User: The target is a DUF5659 domain-containing protein from Desulfuromonadia.

Target sequence: MKTFETESIDLAAFLTAAGNPPTVYLKPNASRALFEFTETEELREAIVSYERGAALPAKKLLTTRSALYREASRVVREGGGR

Starting nanobody, numbered sequentially: QVQLQESGGGLVQPGGSLRLSCAASGFDINNYGMSWVRQAPGEGREWVSYILPGVDIKYYADSVKGRFTIARDNVKNTLYLLMDSLKSDDTAVYYCARARRGVRGIKYDEGYDVWGQGTQVTVSS

The two are predicted to dock like this:
């Protein structure tokens, strides 16, 4: 199974709000969280859509971004649970 | 004493509905991603639905889309799975599970660190 990973919370929030479930994790010895997604055709289409300036409902996007930020902060604080 | 306790399973005819409950204790359900996962007899666990921590963003397996709804009640600290239009293929033990922080995707068993004991759903004429 292939995965797509990004450090960009903006891209991650878009992909999450567009219907792609994220995983937030921290690589060993890293200081910043990664956002991981299963690489599907739907995900690839969403990434292209994002790069072309696609729109989403603003409240959904902003609240999703805030939730991912909080989760990323918890992951870093906890040292990347294993 | 972190715990999850499922309830609400039972015997139902095809086309019927059930609401499963998952009472959480020892942690705030809103701070974690939560899933429903099911296991039919003799089969592996199959991910059913997931809800993101802290926001009402929900995901479903293709096999249940349009028929099942995951919901979180933060006041009761309880996760729900509302199941409509039940089919014989939905027969399984249903578990709620708390997503592990900082590891693997939500579709893998090792992605969860707290599991309930399960509740049996049987769809049969």
């Amino acid at each position: 199974m292939k995965t797509f990973e990004t450090e960009s919370i903006d891209l991650a929030a878009f992909l999450t709000a567009a219907g792609n479930p994220p995983t937030v994790y921290l690589k060993p010895n890293a200081s910043r969280a990664l956002f991981e997604f299963t690489e599907t055709e739907e995900l690839r289409e969403a990434i292209v859509s994002y790069e072309r300036g696609a729109a989403l409902p603003a409240k959904k996007l902003l609240t999703t971004r805030s939730a991912l930020y909080r989760e990323a902060s918890r992951v870093v604080r906890e040292g990347g649970g294993r | 004493q972190v715990q999850l306790q499922e309830s609400g399973g039972g015997l139902v005819q095809p086309g019927g509905s059930l609401r499963l409950s998952c009472a959480a204790s020892g942690f705030d359900i809103n701070n974690y991603g939560m899933s429903w996962v099911r296991q039919a007899p003799g089969e592996g666990r199959e991910w059913v639905s997931y809800i993101l921590p802290g926001v009402d963003i929900k995901y479903y397996a293709d096999s249940v889309k349009g028929r099942f709804t995951i919901a979180r009640d933060n006041v009761k600290n309880t996760l729900y799975l509302l199941m409509d239009s039940l089919k014989s293929d939905d027969t399984a033990v249903y578990y709620c599970a708390r997503a592990r922080r900082g590891v693997r995707g939500i579709k893998y068993d090792e992605g969860y660190d707290v599991w309930g004991q399960g509740t049996q759903v049987t769809v049969s004429s």

All structures and binding effects here are predicted rather than measured.

What is the effect of Asn31Asp together with Val103Ala on binding?

Model: Strongly positive, by prediction. In the binder's CDR1, Asn31 hydrogen-bonds to target Arg74 and rests against it. Asp31 keeps the packing, makes a backbone hydrogen bond and adds a salt bridge. In CDR3, Val103 and Ala103 both merely graze the target. Elsewhere, binder Arg101 gains packing against target Glu78, while binder Gly105 loses its hydrogen bond to target Thr23. The new charge pair plausibly helps, but neither replacement can be credited alone. This mutant becomes the incumbent, the design to build on and beat.

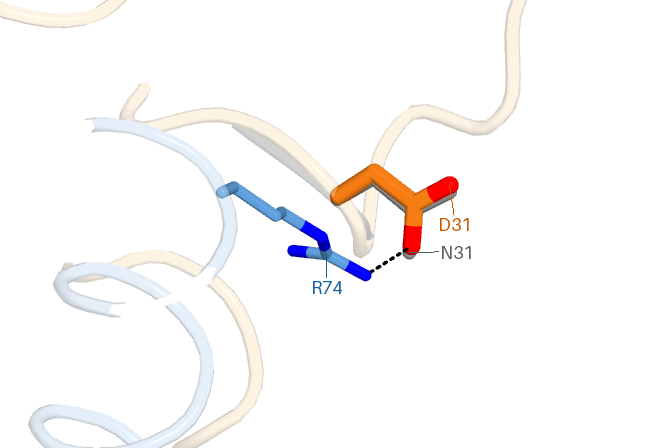
Asn31Asp beside target Arg74, with the old side chain gray, the new one orange and target residues blue. The close-ups each come from a single predicted structure, whose polar contacts are dashed; the text counts only contacts that most of the models share.

User: Which binds more tightly, the Arg104Lys mutant or the incumbent?

Model: The incumbent is predicted to. Arg104 in CDR3 forms salt bridges with target Glu5 and Glu36 and lies against Tyr25 and Glu36. Lysine keeps that packing but bridges only to Glu5, suggesting that arginine's broad guanidinium group serves two acids better. Binder Gly105 regains its hydrogen bond, while Arg101 loses its added packing.

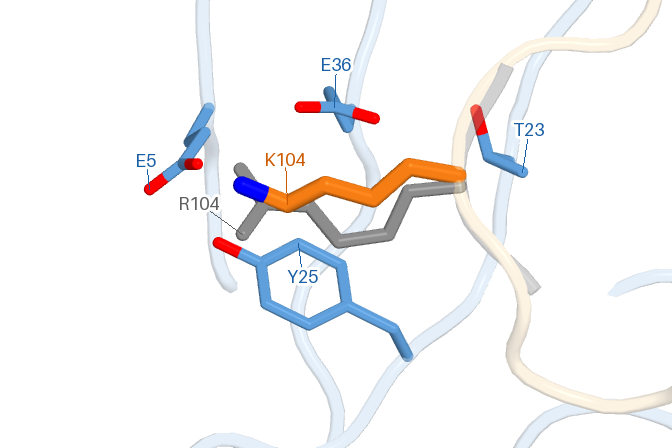
Arg104Lys with target Glu5, Thr23, Tyr25 and Glu36.

User: Is Tyr59Leu beneficial, detrimental or neutral?

Model: Detrimental, as modelled. Tyr59 in CDR2 hydrogen-bonds to the backbone of target Thr16 and covers the loop from Gly19 to Pro22. Leucine touches Thr16, Gly19 and Pro21 but cannot make that bond. Despite some new packing elsewhere, binder Asp31 also loses its salt bridge, and binder Leu52 its contact with target Pro22.

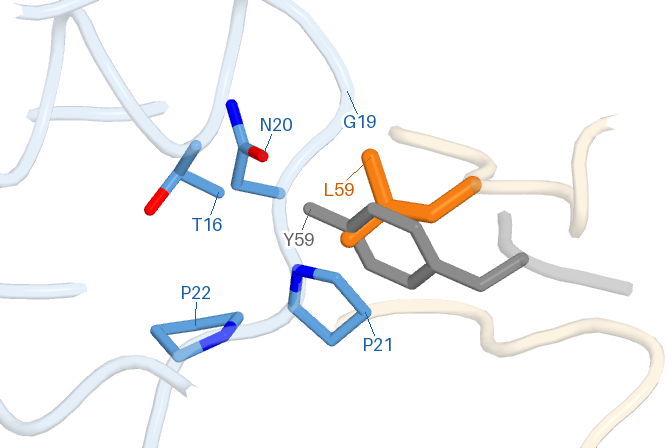
Tyr59Leu with target Thr16 and Gly19 through Pro22.

User: Does Leu52Met give a tighter or a looser binder than the incumbent?

Model: A much looser one is predicted. Leu52 in CDR2 nestles against target Thr16 and Pro22. The mutant cannot be placed reliably on the target, so its contacts are unknown. Branched leucine may fit here better than the longer, more flexible methionine.

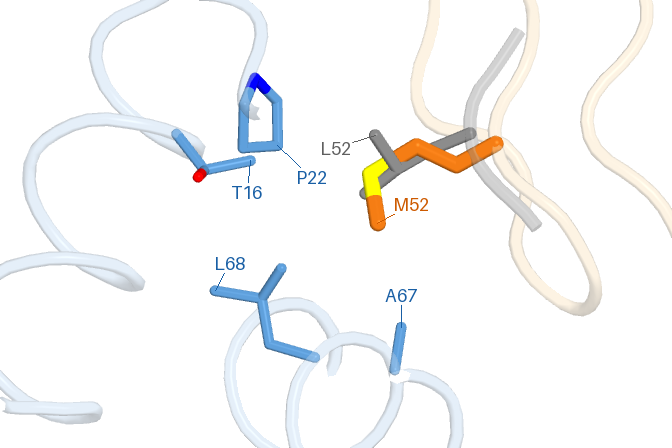
Leu52Met with target Thr16, Pro22, Ala67 and Leu68.

User: What effect does Gly102Tyr have?

Model: A strongly negative one, computationally. Gly102 in CDR3 only brushes target Val24, Tyr25 and Val75, and with tyrosine no dependable complex emerges. There may be no room for a ring, or the loop may need glycine's flexibility.

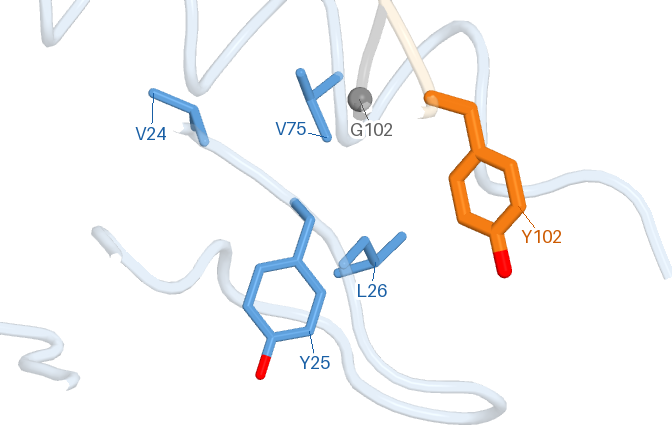
Gly102Tyr laid onto the earlier design's pose, with target Val24, Tyr25, Leu26 and Val75.

User: Between Tyr59Met and the incumbent, which holds the target more tightly?

Model: The incumbent, by a wide predicted margin. Methionine has neither the hydroxyl to bond with target Thr16 nor the ring to cover the neighboring loop. That may explain the loss, though the mutant's binding arrangement is uncertain.

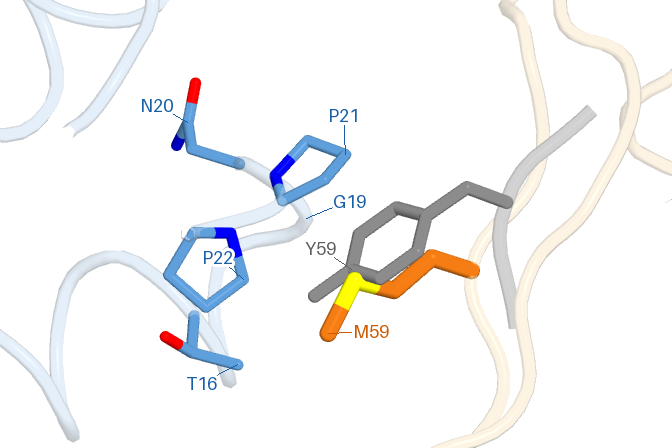
Tyr59Met with target Thr16 and Gly19 through Pro22.

User: How would you label Arg101Gln: beneficial, detrimental or neutral?

Model: Severely detrimental, in the predictions. Arg101 in CDR3 lies along a target helix, touching Arg74, Val75 and Glu78 and forming salt bridges with Glu71 and Glu78, despite Arg74's like charge. The mutant has no trustworthy placement, perhaps because neutral glutamine cannot supply those bridges.

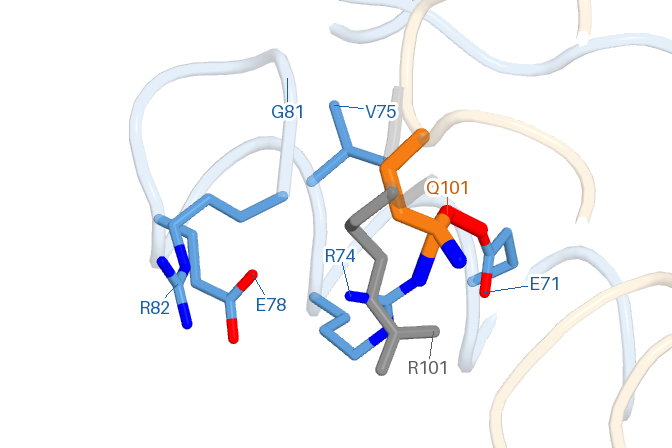
Arg101Gln with target Glu71, Arg74, Val75 and Glu78.

User: Is the Lys58Thr mutant tighter or looser?

Model: Tighter, as computed, and it becomes the incumbent. Neither lysine nor threonine at this CDR2 position makes lasting contact with the target, so the contacts do not explain the gain.

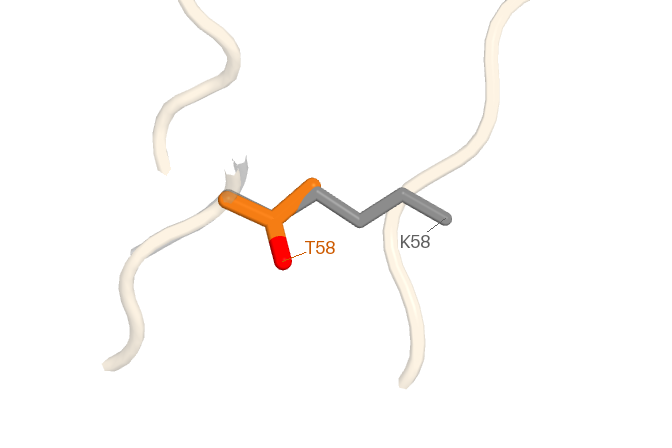
Lys58Thr, with no target residue close enough to draw.

User: What does Arg101Lys do to binding?

Model: The predicted effect is strongly negative. Lysine retains the charge that arginine offers target Glu71 and Glu78, yet no convincing bound structure results. Charge alone seems insufficient, and arginine's reach and multiple hydrogen-bond donors probably matter.

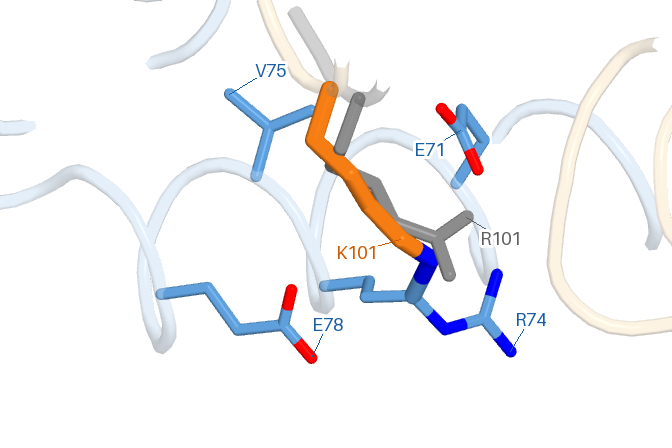
Arg101Lys with target Glu71, Arg74, Val75 and Glu78.

User: Compare Arg104Pro with the incumbent: which binds better?

Model: The incumbent is expected to, by far. Proline cannot replace arginine's salt bridges to target Glu5 and Glu36, and its rigid backbone may distort CDR3. That is inference, since the mutant's position on the target is unresolved.

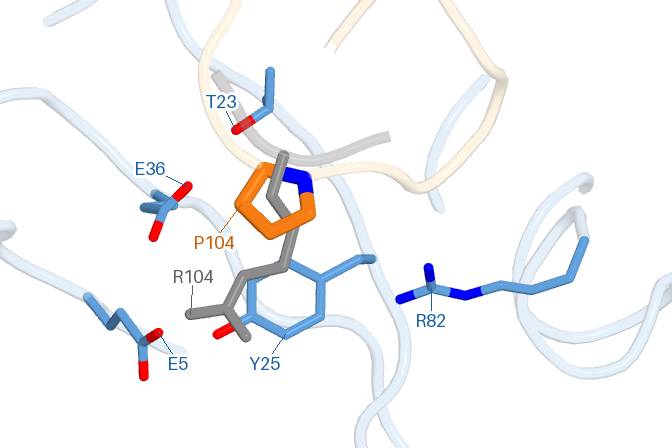
Arg104Pro with target Glu5, Thr23, Tyr25 and Glu36.

User: Does Tyr59Arg count as beneficial, detrimental or neutral?

Model: Highly detrimental, as modelled. Of tyrosine's contacts with target Thr16 and the adjoining loop, arginine retains only Pro21. Binder Tyr50 and Ile57 gain some packing, while Leu52 and Ile106 lose some. As with leucine and methionine, the missing ring and hydroxyl are the likely cost.

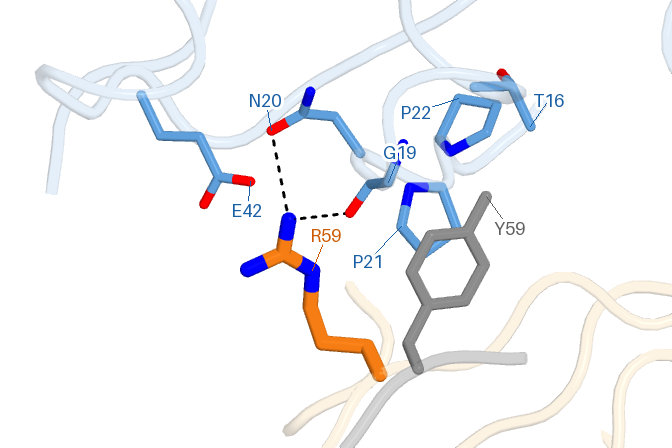
Tyr59Arg with target Thr16, Gly19 through Pro22, and Glu42.

User: Does Gly111Asn tighten or loosen binding?

Model: It tightens predicted binding and is carried forward. This CDR3 position has no persistent target contact before or after the replacement, so the interface offers no direct explanation.

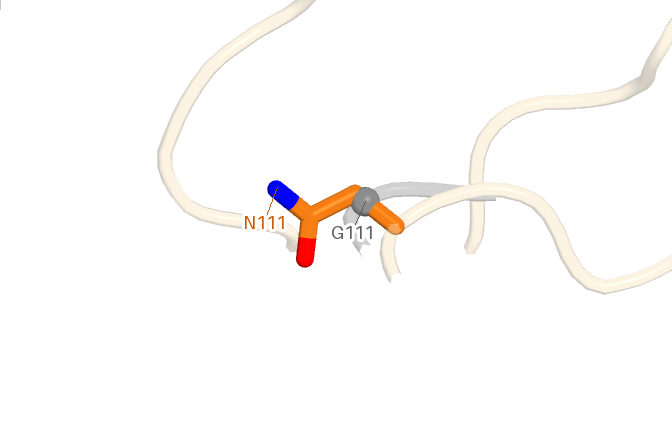
Gly111Asn, with no target residue close enough to draw.

User: With Arg104Lys made on this incumbent, which of the two binds more tightly?

Model: The incumbent, and the computed gap is large. Here arginine bridges to target Glu5 and Glu36 and hydrogen-bonds to Tyr25. Lysine still lies against Tyr25 and Glu36, but loses the hydrogen bond and bridges only to Glu36. In both backgrounds it engages just one of the two acids, which probably explains its weaker showing.

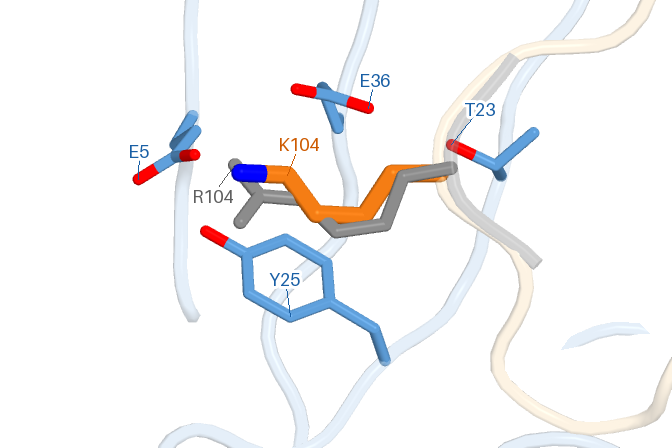
Arg104Lys with target Glu5, Thr23, Tyr25 and Glu36.

User: Choose a label for Ala99His: beneficial, detrimental or neutral.

Model: Beneficial, by prediction, making this mutant the incumbent. Ala99 in CDR3 has no stable contact with the target, whereas histidine reaches target Thr23. The larger side chain plausibly helps by covering surface that alanine cannot.

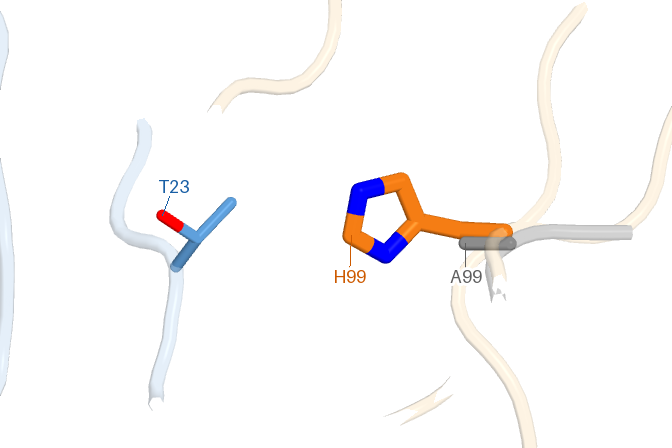
Ala99His with target Thr23.

User: Relative to the incumbent, is Arg101Asn tighter or looser?

Model: Looser, as modelled. Asparagine touches target Arg74 and hydrogen-bonds to Glu78, but gives up both salt bridges and the packing against Glu71, Val75 and Glu78. This again suggests a preference for arginine's reach and charge together. The setback is milder than those of glutamine and lysine, though they are compared with earlier incumbents.

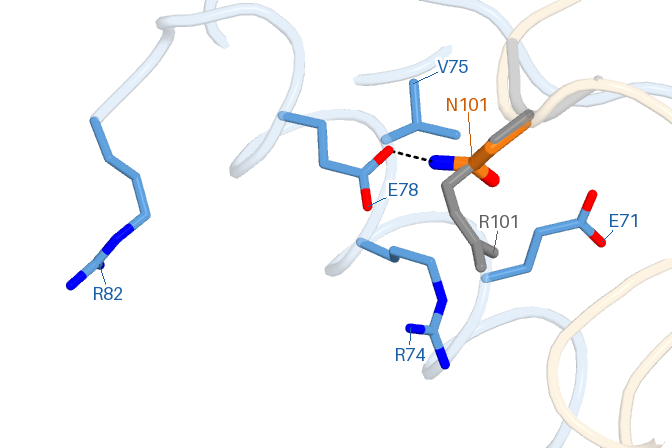
Arg101Asn with target Glu71, Arg74, Val75 and Glu78.

User: What is the effect of combining Gly102Tyr and Arg104Phe?

Model: Strongly negative in the predictions, with no reliable complex to inspect. Tyrosine adds bulk where glycine skims the target, and phenylalanine removes the charge that pairs with target Glu5 and Glu36. Gly102Tyr is already damaging alone in an earlier background, so the share due to Arg104Phe is unknown.

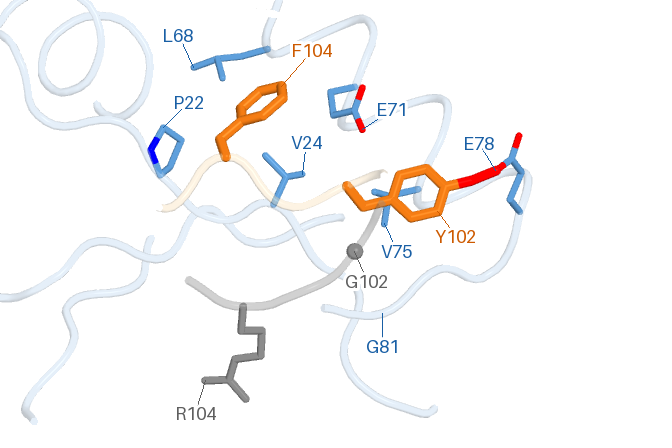
Gly102Tyr and Arg104Phe with target Pro22, Val24, Leu68, Glu71, Val75 and Glu78.

User: Which design ranks highest overall?

Model: The one carrying Asn31Asp, Lys58Thr, Ala99His, Val103Ala and Gly111Asn. It is predicted to bind far better than the start, with a confidently modelled interface.

Its sequence: QVQLQESGGGLVQPGGSLRLSCAASGFDINDYGMSWVRQAPGEGREWVSYILPGVDITYYADSVKGRFTIARDNVKNTLYLLMDSLKSDDTAVYYCARHRRGARGIKYDENYDVWGQGTQVTVSS

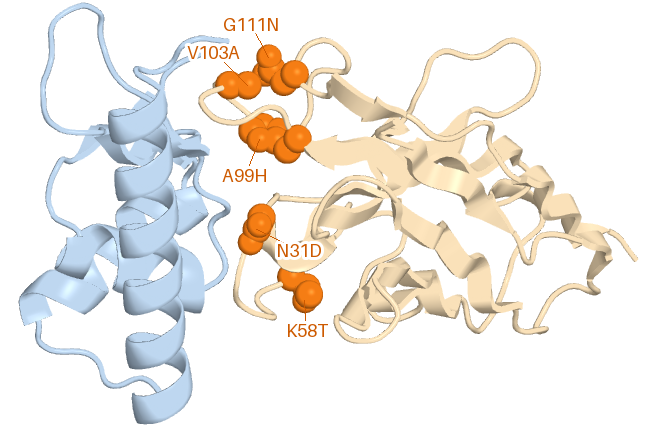
The whole final complex, target pale blue and binder pale orange, with side chains that differ from the start as orange spheres.

User: What does this target want from a binder?

Model: The predictions favor two CDR3 arginines, each facing a pair of acids: Arg101 for target Glu71 and Glu78, and Arg104 for target Glu5 and Glu36. In CDR2 they favor Tyr59, which covers the target's Gly19 to Pro22 loop and, in the final design, bonds to the backbone of Thr16 and Asn20. Beside it, binder Leu52 provides branched, nonpolar packing.

They also favor binder His99 against target Thr23, and an acidic Asp31 opposite target Arg74, though the latter is assessed only together with Ala103. Binder Thr58 and Asn111 help without steady target contacts.

They argue against replacing either arginine, even with lysine, against exchanging Tyr59 for leucine, methionine or arginine, and against methionine at binder position 52 or a bulky tyrosine in place of Gly102.